Side chains at an antibody interface with a helix-turn-helix protein

The target was a helix-turn-helix protein from Hyphomicrobiales, possibly a single domain: MTPDQFASATLELQERGIIISGHGWRSDLAGKMGWSLQTVKNFEKGGTSRVETDYAIAALLSGVPPYPHQ

The starting binder was an antibody Fv with a heavy chain (HC) and a light chain (LC): VH: EVQLVQSGAEVKKPGSSVKVSCKASGYSFSNISMSWVRQAPGQGLEWMGEILFTFNILYYAQKFQGRVTITADESTSTAYMELSSLRSEDTAVYYCARKINPPEISSAYWGQGTLVTVSS VL: NFMLTQPHSVSESPGKTVTISCTRSSGSISNRWVQWYQQRPGSAPTTVIYRNDDRPSGVPDRFSGSIDSSSNSASLTISGLKTEDEADYYCQSFDNQVKQGVFGGGTKLTVL

The site was mostly helical, with a charged cluster of target Glu12, Glu15 and Arg16 beside a nonpolar patch around target Ala9, Ala58 and Leu61. Binder residues are marked HC or LC and numbered sequentially along each chain. All structures and binding outcomes here were predicted by computation, not measured.

Round 1 put aspartate in place of LC Phe94, and the variant was predicted to bind far worse than the start. In CDR-L3, the phenylalanine had rested against target Arg16. Aspartate could in principle pair with arginine, but no reliable binding pose emerged, suggesting that the ring mattered.

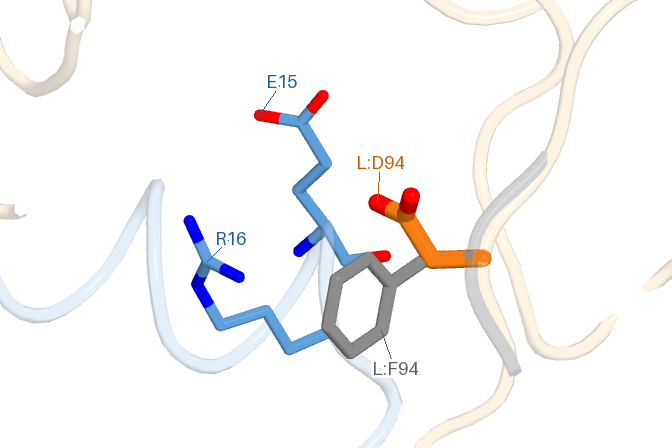
Aspartate (orange) in place of LC Phe94 (gray), overlaid on the earlier pose beside target Glu15 and Arg16 (blue). These views use one predicted model apiece and draw its polar contacts as dashes; some don't hold up in repeat predictions, and the text doesn't count them.

Round 2 put serine in place of HC Pro102, and predicted binding improved greatly. This CDR-H3 proline had made no consistent contact, and serine only grazed target Leu11. Next door, however, HC Asn101 gained hydrogen bonds to target Ser8, Glu12 and Glu15. Removing proline's backbone constraint may have let the loop settle. This variant became the running best.

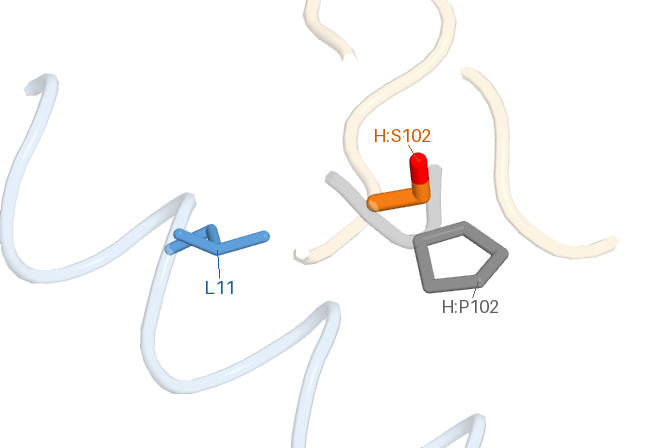
Serine in place of HC Pro102, with target Leu11.

In round 3, with asparagine in place of HC Phe55, the computed strength of binding shrank sharply. The CDR-H2 ring had covered target Met1, Ala9, Ile57, Ala58 and Leu61. The variant could not be placed with confidence, plausibly because a small polar amide suited that nonpolar patch poorly.

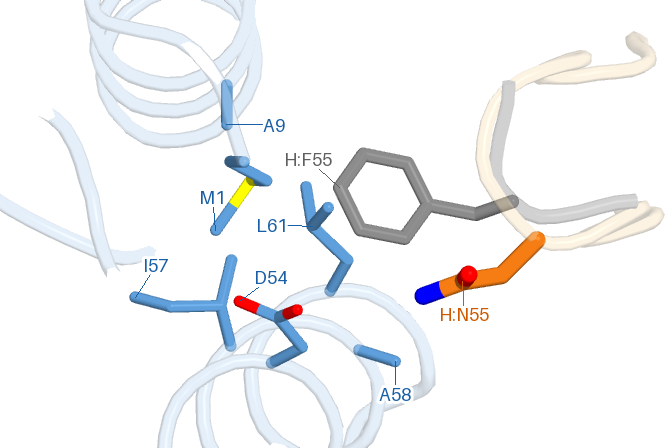
Asparagine in place of HC Phe55, overlaid on the earlier pose near target Met1, Ala9, Ile57, Ala58 and Leu61.

Round 4 tried aspartate in place of LC Phe94 on the new background, and the variant was modelled as binding much less tightly than the running best. Again the ring against target Arg16 was gone and the pose was uncertain, so the CDR-H3 edit had not made it dispensable.

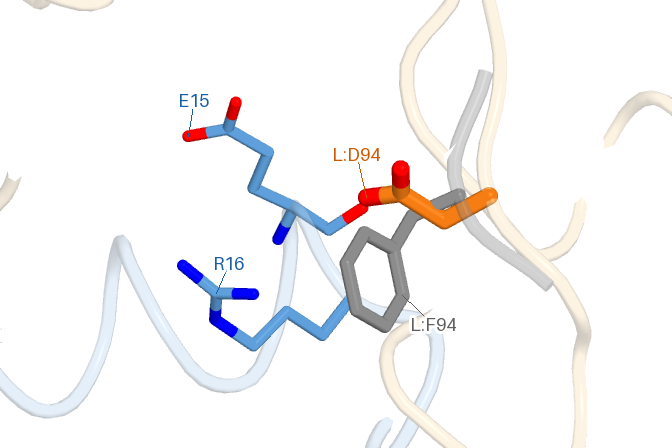
Aspartate in place of LC Phe94, overlaid on the earlier pose near target Glu15 and Arg16.

Round 5 combined isoleucine in place of HC Phe55 with valine in place of HC Tyr59, and the predicted outcome was a loss. Isoleucine reached only Ala58 and Leu61 of the target patch. The tyrosine, also in CDR-H2, had lain against target Arg16 and hydrogen-bonded to the backbone of target Leu61, whereas valine scarcely reached the arginine. Both replacements were perhaps too small, though their effects were not separated.

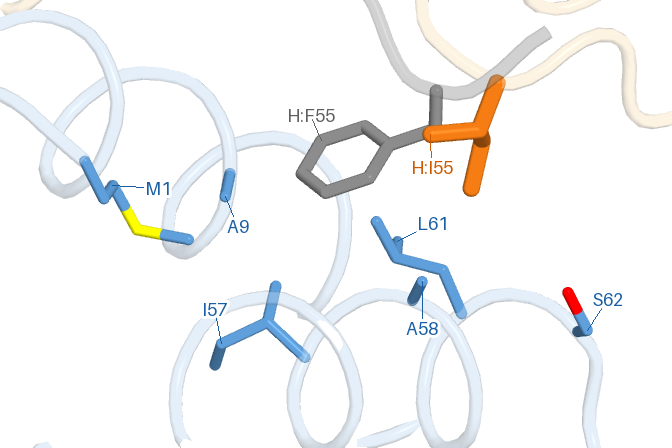
Isoleucine in place of HC Phe55, with target Met1, Ala9, Ile57, Ala58 and Leu61.

Round 6 evaluated phenylalanine in place of HC Asn101 with serine in place of LC Asn96, and the prediction was unfavorable. Phenylalanine touched target Ser8, Leu11 and Glu12 but lacked asparagine's hydrogen bonds. In CDR-L3, serine gave up contact with target Gly17 and Ile18. Either edit could have been responsible.

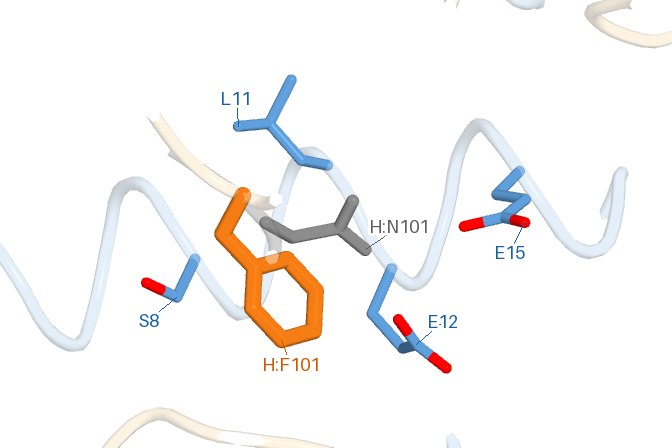
Phenylalanine in place of HC Asn101, with target Ser8, Leu11, Glu12 and Glu15.

Round 7 put aspartate in place of HC Glu50 and arginine in place of LC Lys99, and the variant was predicted to bind better. The shorter CDR-H2 acid kept its salt bridge to target Arg16 and, in this model, no longer crowded the like charge of target Glu12. In CDR-L3, lysine had merely brushed target Gly63, while arginine hydrogen-bonded to the target backbone at Leu61 and Ser62. Neither edit could be credited alone, and both entered the running best.

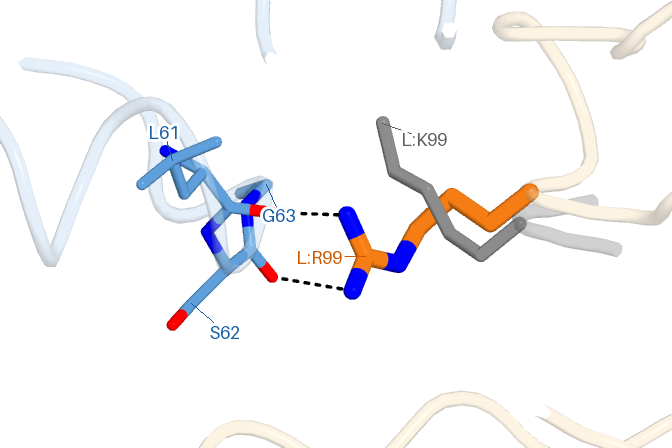
Arginine in place of LC Lys99, with target Leu61, Ser62 and Gly63.

In round 8, with isoleucine in place of HC Ser102, predicted binding persisted about unchanged. Serine had skimmed target Leu11, and isoleucine skimmed both it and target Ser8. That such different residues served alike suggested that the earlier gain came from losing proline. Serine stayed.

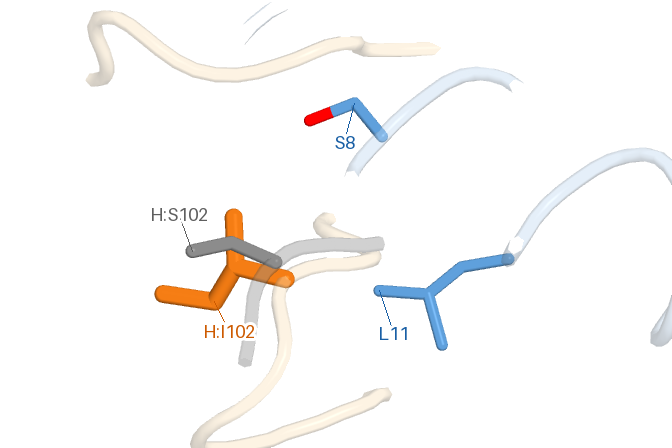
Isoleucine in place of HC Ser102, with target Ser8 and Leu11.

Round 9 put tryptophan in place of HC Asp50, and the modelled strength of binding fell steeply. No trustworthy pose was found. The bulky, neutral ring could not replace the salt bridge to target Arg16 and may not have fitted.

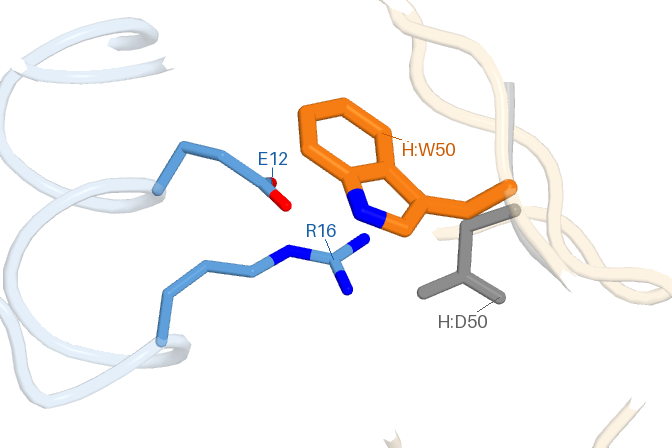
Tryptophan in place of HC Asp50, with target Glu12 and Arg16.

Round 10 paired threonine in place of HC Tyr59 with tyrosine in place of LC Gln35, and the variant was expected to bind far less tightly than the running best. Threonine hardly met target Arg16 and lost the bond to target Leu61. The new framework tyrosine hydrogen-bonded to target Glu15, which glutamine had only grazed, but HC Asn101 lost its own bond to that residue. The blame could not be assigned to one edit.

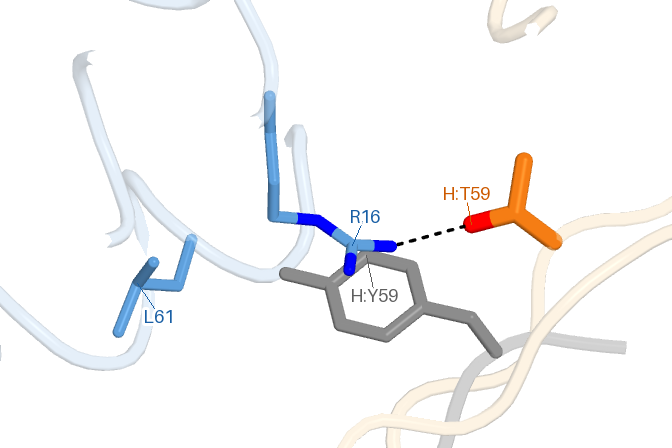
Threonine in place of HC Tyr59, with target Arg16 and Leu61.

Round 11 tested aspartate in place of HC Tyr59 alone, and the computed outcome was a large loss. Aspartate traded tyrosine's packing and hydrogen bond for a salt bridge to target Arg16, while HC Asp50 lost its bridge there. The two acids apparently competed for one partner, leaving little to offset the missing ring.

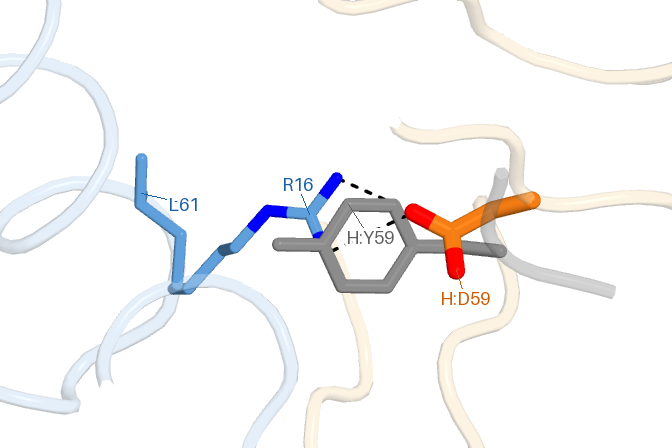
Aspartate in place of HC Tyr59, with target Arg16 and Leu61.

Round 12 evaluated phenylalanine in place of HC Tyr59 with glycine in place of HC Pro103, and the prediction was roughly neutral. Phenylalanine still lay against target Arg16, without the bond to target Leu61. Glycine gave up most of proline's contact with target Ala7 and Leu11. Unless the edits offset each other, tyrosine's ring seemed to matter more than its hydroxyl. Neither edit was kept.

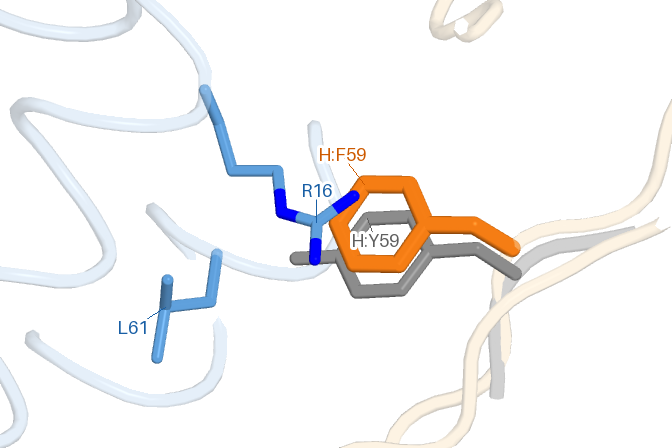
Phenylalanine in place of HC Tyr59, with target Arg16 and Leu61.

Round 13 put aspartate in place of LC Phe94 in the running best, and the variant was predicted to bind far worse. The ring had by then contacted both Glu15 and Arg16 of the target, and without it the pose was again unreliable. Lost packing and an acid near target Glu15 were both plausible causes.

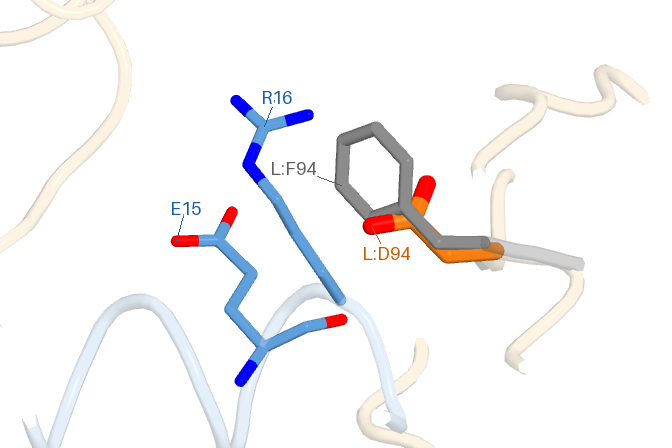
Aspartate in place of LC Phe94, with target Glu15 and Arg16.

In round 14, with alanine in place of LC Arg32, predicted binding improved. The CDR-L1 arginine had touched target Gly17 and hydrogen-bonded to the backbone of target Ile19, while alanine made only glancing contact from target Gln14 to Gly17. Elsewhere, HC Lys99 regained a salt bridge to target Glu12, but HC Asp50 again sat near that acid and HC Asn101 lost its bond to target Glu15. These mixed changes did not clearly explain the gain. Alanine joined the running best.

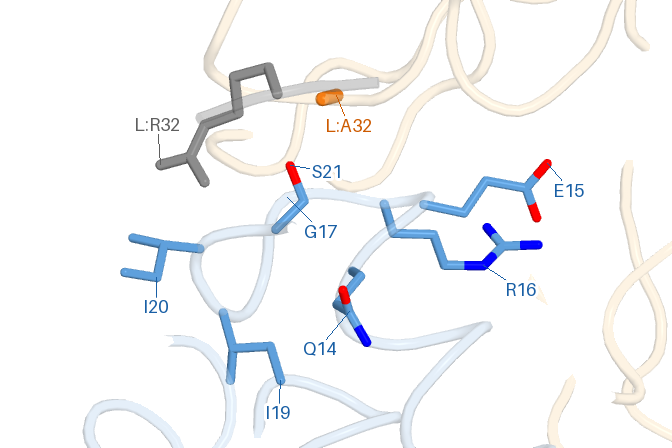
Alanine in place of LC Arg32, with target Gln14 through Gly17 and Ile19 through Ser21.

Round 15 put lysine in place of LC Trp33 and tryptophan in place of LC Asn96, and the predicted strength of binding shrank. Lysine kept several contacts of the framework tryptophan but lost its packing against target Leu11 and its hydrogen bond to target Ser21. The new tryptophan added target Arg16, Leu61 and Gly63 to asparagine's contacts. That wider reach did not rescue the pair, whose separate effects remained unknown.

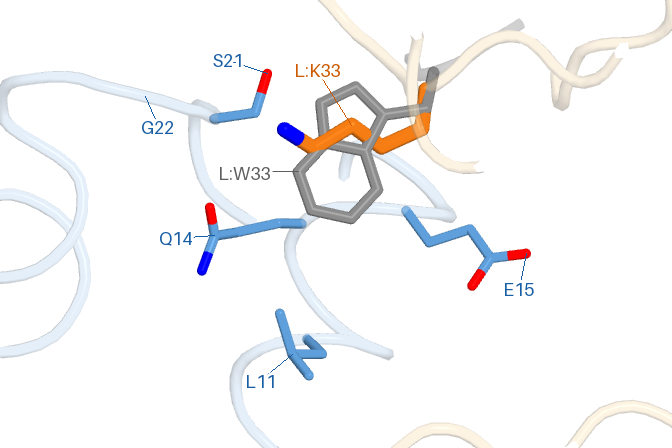
Lysine in place of LC Trp33, with target Leu11, Gln14, Glu15 and Ser21.

The best design overall came from round 14 and was predicted to bind far better than the start. It carried HC Asp50, HC Ser102, LC Ala32 and LC Arg99: VH: EVQLVQSGAEVKKPGSSVKVSCKASGYSFSNISMSWVRQAPGQGLEWMGDILFTFNILYYAQKFQGRVTITADESTSTAYMELSSLRSEDTAVYYCARKINSPEISSAYWGQGTLVTVSS VL: NFMLTQPHSVSESPGKTVTISCTRSSGSISNAWVQWYQQRPGSAPTTVIYRNDDRPSGVPDRFSGSIDSSSNSASLTISGLKTEDEADYYCQSFDNQVRQGVFGGGTKLTVL

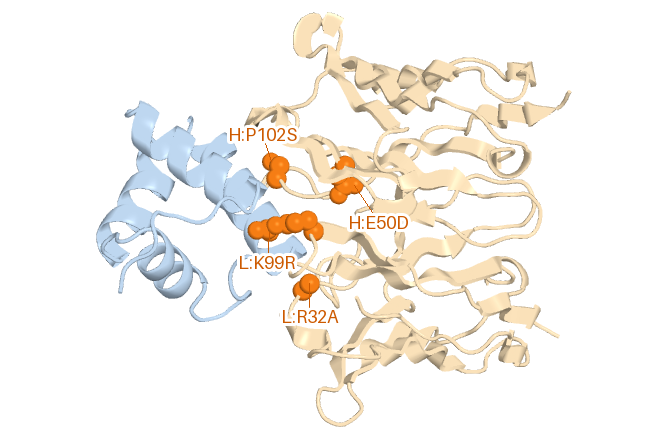
The final complex, with the target pale blue, the binder pale orange and side chains that differ from the start as orange spheres.

Against this target, the predictions favored aromatic rings at HC 55, over the nonpolar patch, and at HC 59 and LC 94, beside target Arg16. The preferred design met the charged cluster with aspartate at HC 50, lysine at HC 99 and a hydrogen-bonding asparagine at HC 101. It also had a residue other than proline at HC 102 and a small one at LC 32. Support for HC Asn101, LC Trp33 and LC Arg99 came only from paired edits, and the arginine was not among the final model's contacts. The predictions disfavored trading the three rings for smaller or acidic side chains and putting a bulky neutral residue at HC 50, and even a new salt bridge did not repay a lost ring.